Client: The target is a glucosamine/galactosamine-6-phosphate isomerase domain-containing protein from Bacteroidota: METNNQKNLNPMKITYFDDSSKMSAFASLMVLNELRKKQYLLIAAATGGSPEGLYQMLEKRYQFDPELFEKLRVLKLDEWGGIPMSDPGSCHSYLNEKVLKPLHVSSDRYLAFDSAAPDPAEECRRIQEEIDHTGPIDCCILGLGKNGHIGFNEPASILQSDCHVAKLSAETIDHPLVQAMSQTPSFGMTVGMKGIMQSKKILLLITGSGKQEAIKKLMEKEISTQLPASFLWLHGDVECLIDKTSC

The starting binder is a nanobody: QVQLQESGGGLVQAGGSLRLSCTTSGFTISRYILSWFRQAPGEEREFVGAIRRSEGRTDYADSVKGRFTISRDNAKNTFYLQMNSLKTEDTAVYYCAKFAWGPEYYDESSVTYWGQGTQVTVSS

The two are predicted to dock like this:
């Protein structure tokens, strides 16, 4: 008997694609398969460049099969703190443009941190309570941060289990979306490591520039709070989809 | 702390009208589906109706459709059940309730918080 330790690891299923378009097409088929199994699917939706092509492919599918999306539920994975929801750099504005309007996701089916909440910690507790009642997340859509963060779970000595107010790293604040905002956010709000790790399926989408070092570190398979995405090696159903041009 | 408190129950003659109020605290009512349930003596609690966050869309049980109307006043953190053309079979304790976000079904399993209930008695 070979050592079962190597076969009993729950490694990410890693797939490389020639470009982001092919990566996004494959990701969309995975989401659509889950949606056909459960039309009341709860997705946690990241923003940024990585999932953009996926959302475009879902919009195209909506045009042919709108009833498939009628009960889709969307959880906003994270949000910048201290800016209006209407700020064009907000995660809300991104999701509204690329997911909610194109897929006709009504406000009843959208669960989101309020970027302008007067008590951000209480807002995080509110979202966590709703996840506890209606979850787990069926399909968690993630990008990989340049420093290995997922959501706003930043490299730190301790990672948080629940939804929480996140201290933003300098690398995260340097994001192009932040540069377009009317003011620099001082914090974020994010689904915590528990919500992500309890998800039934995780899609980790890696595209765009500046990801080479984070990818290299991730592939070392060493689990560390200094690389939050490394915890995904412990999950039983992760599809890590990589645009080769990011390597 | 989430709280819901019903008021406006009482005795009314068949064919009459009554308006129940549910005053809430500890949450933003426009963010949730808000509902009314009722329980007649010796029966299970049953769904009466709900108001959705989608600009006031309402859903009702068949037994009350056309007679009952749910509305809300977000500024007062209050929502209402207007009951018209009341029948003796509408006699019950009425409860207001807050659903968990995004329920698939309008039943007790989707309720996260209940009010204390208010008695409505319809006499012949």

Where do they meet?

Consultant: Nothing here is measured; the structures and all effects on binding are a model's predictions. Numbering runs sequentially along each chain, without an antibody scheme. The site includes a target loop from Ser107 to Asp114, a helix face from Glu123 to Thr134, and nearby Tyr40, Leu42 and Arg73. The binder's CDR1 lies against the helix, CDR2 meets target Asp108, and CDR3 sets Trp101 between loop and helix.

Client: The first round is W101D, in CDR3. What happens?

Consultant: Predicted binding is weaker. The tryptophan rests against target Leu42, Arg73, Arg109, Tyr110, Leu111, Glu130 and Thr134, and hydrogen-bonds to the backbone of Asp108 and Tyr110. With aspartate, the binder cannot be placed reliably. A short acid probably leaves this pocket unfilled while bringing negative charge near target Glu130. The start remains the incumbent, the best design so far, on which each round builds.

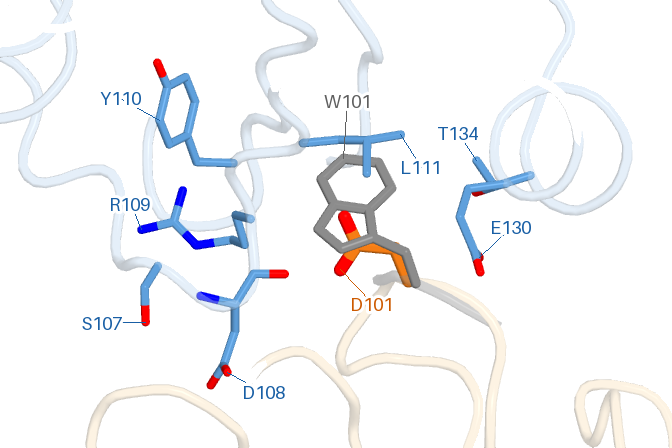
W101D laid onto the earlier pose, with the old side chain gray, the new one orange, and target residues, including Tyr110, Leu111 and Glu130, blue. Dashes in these pictures mark polar contacts in a single prediction; the discussion ignores those that don't recur across predictions.

Client: What about R53N in CDR2 together with W101Y?

Consultant: The pair is predicted to bind worse and is dropped. Binder Arg53 touches target Ser107 and Asp108 and hydrogen-bonds to the Ser107 backbone. Asparagine may be too short for that, and tyrosine's hydroxyl may sit poorly in the pocket. With two changes and no dependable structure, neither can be singled out.

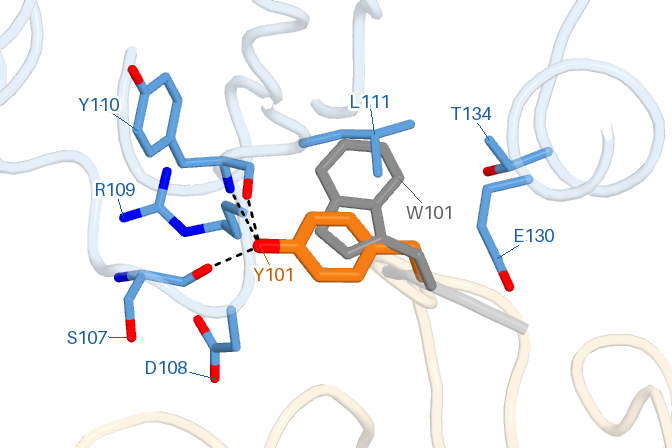
W101Y beside target Asp108, Tyr110, Leu111 and Glu130.

Client: And E104M, further along CDR3?

Consultant: Computed binding goes down. Binder Glu104 leans on target Tyr40, and the methionine variant's placement is uncertain. Methionine usually suits an aromatic neighbour, so that contact alone doesn't explain the loss.

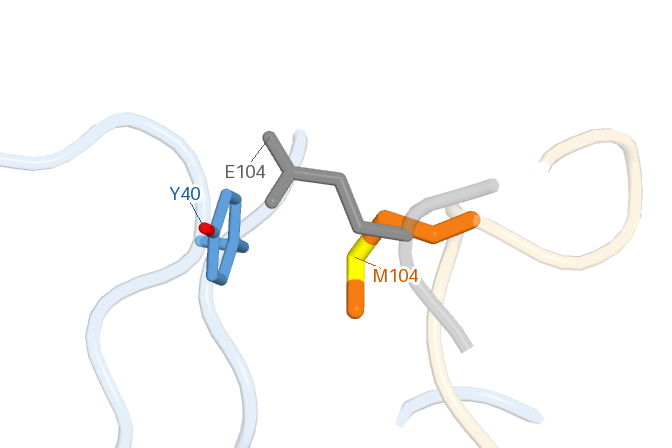
E104M next to target Tyr40.

Client: How does E104P fare at the same position?

Consultant: It too is predicted to weaken binding, so Glu104 stays. No trustworthy pose shows whether the contact with target Tyr40 survives. Proline restricts the backbone, but since flexible methionine also loses, the glutamate itself may matter, perhaps for the loop's shape or its charge.

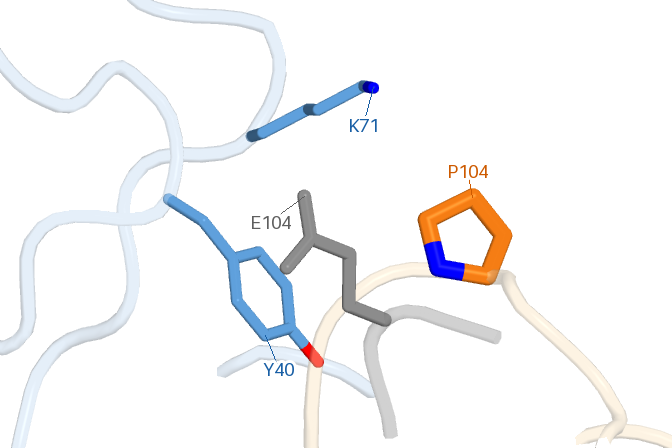
E104P overlaid on the earlier pose, with target Tyr40 and Lys71.

Client: Suppose CDR3 takes G102I and P103V together?

Consultant: Predicted binding is weaker, and the start remains the incumbent. Binder Gly102 only grazes target Arg73 and Asp108, while Pro103 has no lasting contact. The variant has no well-defined pose. Two branched side chains might crowd or reshape the turn beside binder Trp101, though their effects can't be separated.

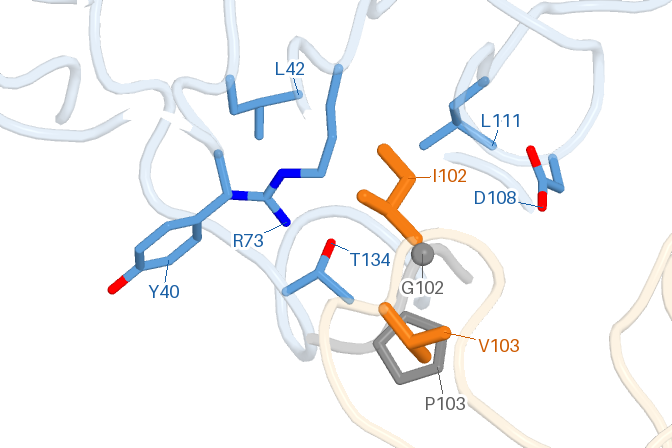
G102I and P103V near target Tyr40, Leu42, Arg73 and Asp108.

Client: What does R31Y do in CDR1?

Consultant: It is predicted to strengthen binding. Binder Arg31 forms salt bridges with target Asp114 and Glu123, but also lies against the positively charged Arg126. Tyrosine hydrogen-bonds to Asp114 and rests on Arg126, and binder Tyr32 now touches that arginine too. Replacing charge repulsion with an aromatic contact plausibly outweighs the lost salt bridges. Tyr31 joins the incumbent.

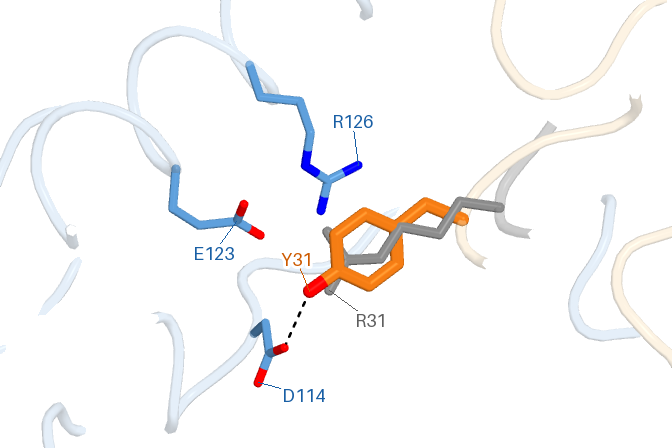
R31Y with target Asp114, Glu123 and Arg126.

Client: How about E55G in CDR2 combined with W101F?

Consultant: Computed binding goes up, and both changes carry forward. Binder position 55 has no persistent target contact with either residue. Phe101 still lies against target Arg73, Arg109, Tyr110, Leu111 and Glu130, and its backbone still bonds to Glu130. It gives up the contacts with target Leu42 and Thr134 and the tryptophan's hydrogen bonds to the loop, and binder Pro103 loses a backbone bond to target Tyr40. A plain aromatic ring seems sufficient, but these losses don't explain the gain, and neither change can take sole credit.

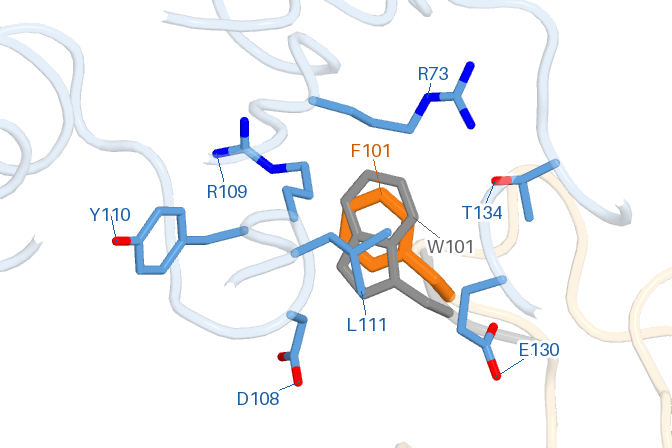
W101F among target Arg73, Arg109, Tyr110, Leu111 and Glu130.

Client: And if that position then takes F101H?

Consultant: The variant is predicted to bind far worse, so Phe101 stays. Where phenylalanine spans the target's loop and helix, histidine yields no reliable arrangement. Its ring is smaller and more polar, probably a poor match for the surface around target Leu111.

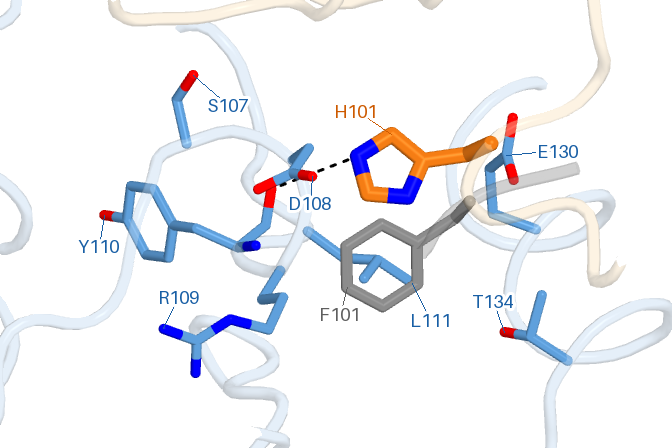
F101H facing target Arg109, Tyr110, Leu111 and Glu130.

Client: Back in CDR1, what comes of Y32G?

Consultant: Computed binding goes down sharply. Binder Tyr32 lies against target Arg126 and Glu130 and hydrogen-bonds to both, whereas glycine holds neither. Other contacts shift: binder Tyr106 gains a hydrogen bond to target Asp108, for example, while binder Gly102 loses its backbone bond to target Tyr40. The new contacts apparently cannot replace an anchor on the helix. Tyr32 is retained.

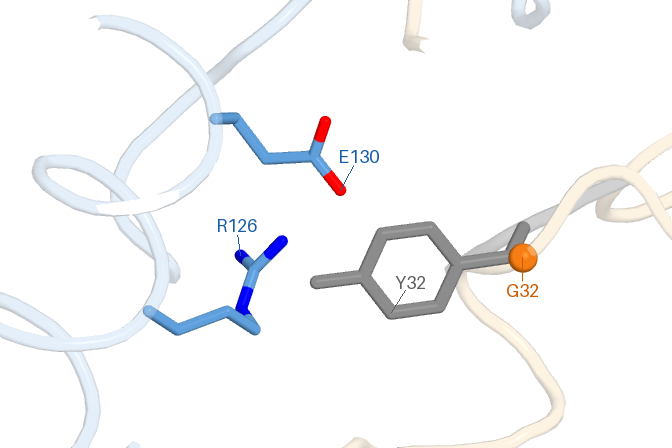
Y32G opposite target Arg126 and Glu130.

Client: What is the effect of F101M?

Consultant: It is predicted to diminish binding. Methionine still reaches target Arg73, Arg109, Tyr110 and Leu111 and adds Thr134, but loses both the packing and the backbone hydrogen bond with Glu130. Binder Tyr31 also stops resting on target Asp114. A flexible chain may fill this pocket less well than a rigid, flat ring, and the incumbent keeps phenylalanine.

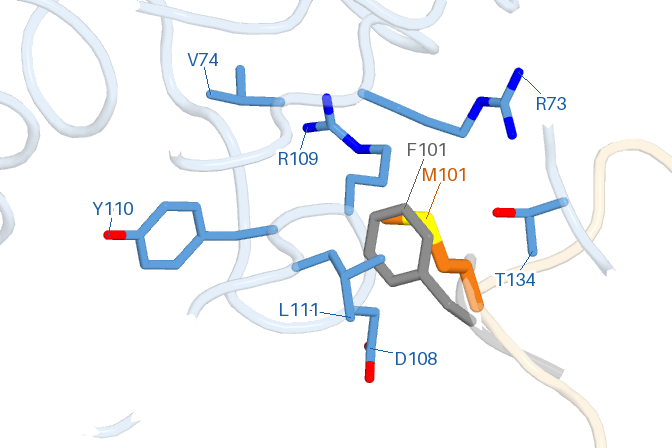
F101M amid target Arg73, Tyr110, Leu111 and Thr134.

Client: What about G102A, one residue along?

Consultant: Predicted binding is stronger, making this the incumbent. Ala102 keeps the backbone hydrogen bond to target Tyr40 and adds one between its backbone and that of target Asp108. Binder Ala100 now touches target Glu130, and binder Phe101 reaches target Leu42 and Thr134, though its backbone bond to Glu130 goes. Alanine allows fewer backbone shapes than glycine, so it may steady the turn and seat the ring better.

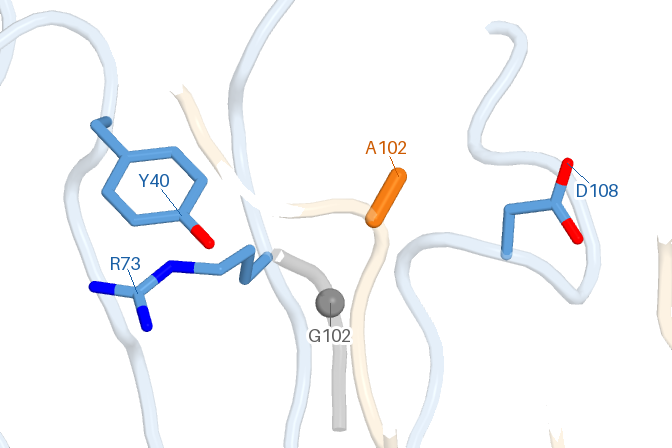
G102A with target Tyr40, Arg73 and Asp108.

Client: The next round pairs R53K with A102G. How does it compare?

Consultant: It is predicted to bind worse, and neither change is kept. Lysine preserves Arg53's hydrogen bond to the target's Ser107 backbone and gains contacts with Asp108, but loses the bond to the Tyr110 backbone. Glycine gives up the backbone bond with target Asp108, and binder Phe101 trades target Thr134 for Glu130. Given the previous round, undoing the alanine could account for the loss, so lysine's own effect is unclear.

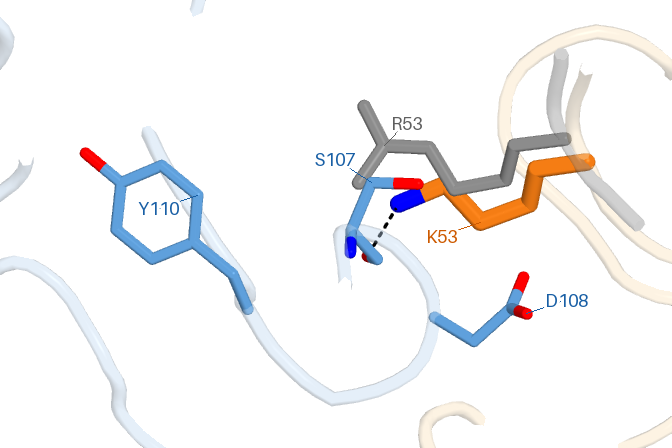
R53K beside target Ser107, Asp108 and Tyr110.

Client: And Y113N, at the far end of CDR3?

Consultant: That change is predicted to weaken binding. In the incumbent, binder Tyr113 lies against target His133, while asparagine makes no sustained contact. It probably lacks the reach and flat surface to cover this part of the helix, so tyrosine stays.

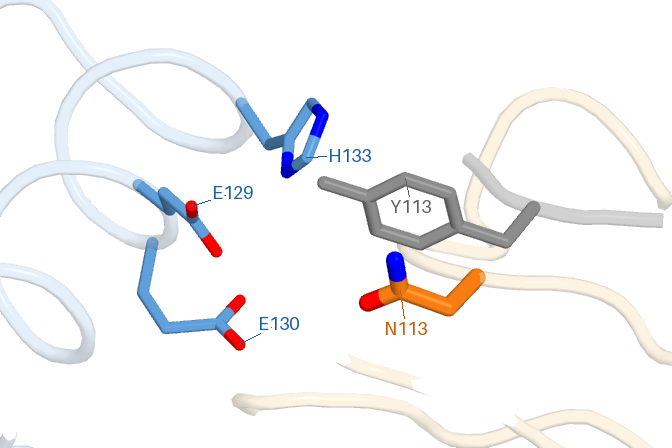
Y113N near target Glu129, Glu130 and His133.

Client: How does A102L turn out?

Consultant: Predicted binding is much weaker, and alanine remains. Binder Ala102 bonds through its backbone to target Tyr40 and Asp108, but the leucine variant cannot be positioned with confidence. With the backbone so close to the target, there is likely room for a methyl group and little more.

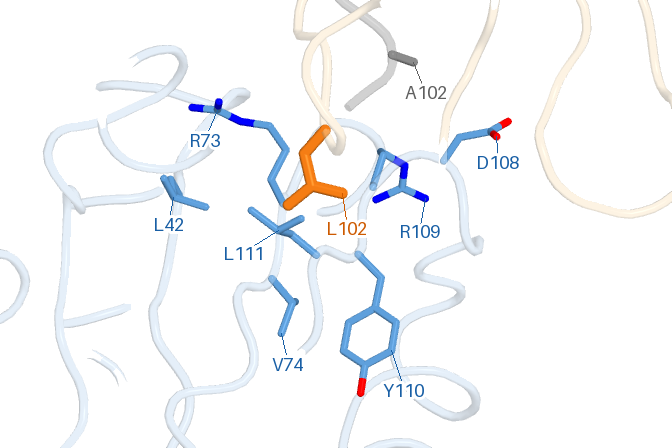
A102L laid onto the earlier pose, among target Leu42, Arg73, Val74 and Asp108.

Client: What happens with Y31F in CDR1?

Consultant: Computed binding goes down. Phenylalanine still rests on target Arg126 but loses both the hydrogen bond and the packing with Asp114. Since only a hydroxyl is removed, that group appears to contribute alongside the ring. The incumbent keeps Tyr31.

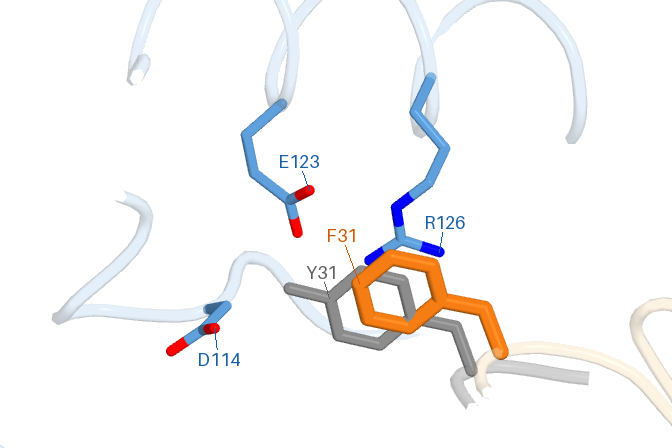
Y31F alongside target Asp114, Glu123 and Arg126.

Client: And A102L together with E104P?

Consultant: The combination is predicted to diminish binding greatly and is set aside. Both original residues engage target Tyr40, and Ala102 also bonds to target Asp108. The variant's pose is too uncertain to show what survives. Each change also loses alone, leucine heavily, and proline shows no sign of making room for it.

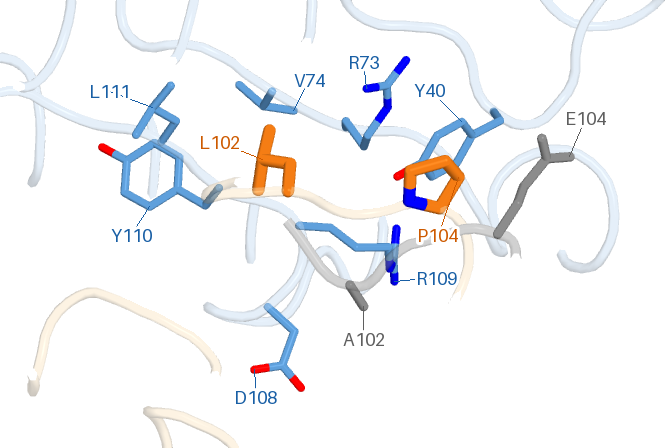
A102L and E104P overlaid on the earlier pose, with target Tyr40, Arg73 and Asp108.

Client: Which design comes out best overall?

Consultant: The one carrying R31Y, E55G, W101F and G102A, which is predicted to bind far better than the start and has a confidently modelled interface: QVQLQESGGGLVQAGGSLRLSCTTSGFTISYYILSWFRQAPGEEREFVGAIRRSGGRTDYADSVKGRFTISRDNAKNTFYLQMNSLKTEDTAVYYCAKFAFAPEYYDESSVTYWGQGTQVTVSS

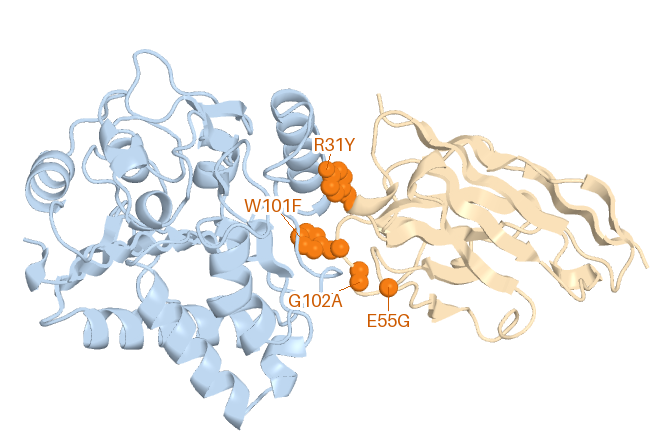
The whole final complex, with the target pale blue, the binder pale orange, and side chains that differ from the start as orange spheres.

Client: So what does this target want from a binder?

Consultant: The predictions favor a nonpolar aromatic ring at binder position 101, with phenylalanine filling the pocket formed by target Leu42, Arg73, Arg109, Tyr110, Leu111 and Thr134. Beside it they favor alanine at 102, whose backbone bonds to target Tyr40 and Asp108.

Along the helix they favor binder tyrosines: Tyr31 linking target Asp114 and Arg126, Tyr32 holding Arg126 and Glu130, and Tyr113 covering His133. Binder Glu104, against target Tyr40, is preferred over methionine or proline. The modelled interface also has salt bridges from binder Arg52 to target Asp108 and from binder Lys98 to target Glu130, plus bonds from binder Arg53 to the target loop's backbone, though no round isolates those residues.

The predictions argue against aspartate, histidine or methionine at binder position 101, bulk at 102, a positive charge at 31 beside target Arg126, and stripping the ring from Tyr32 or Tyr113 or the hydroxyl from Tyr31.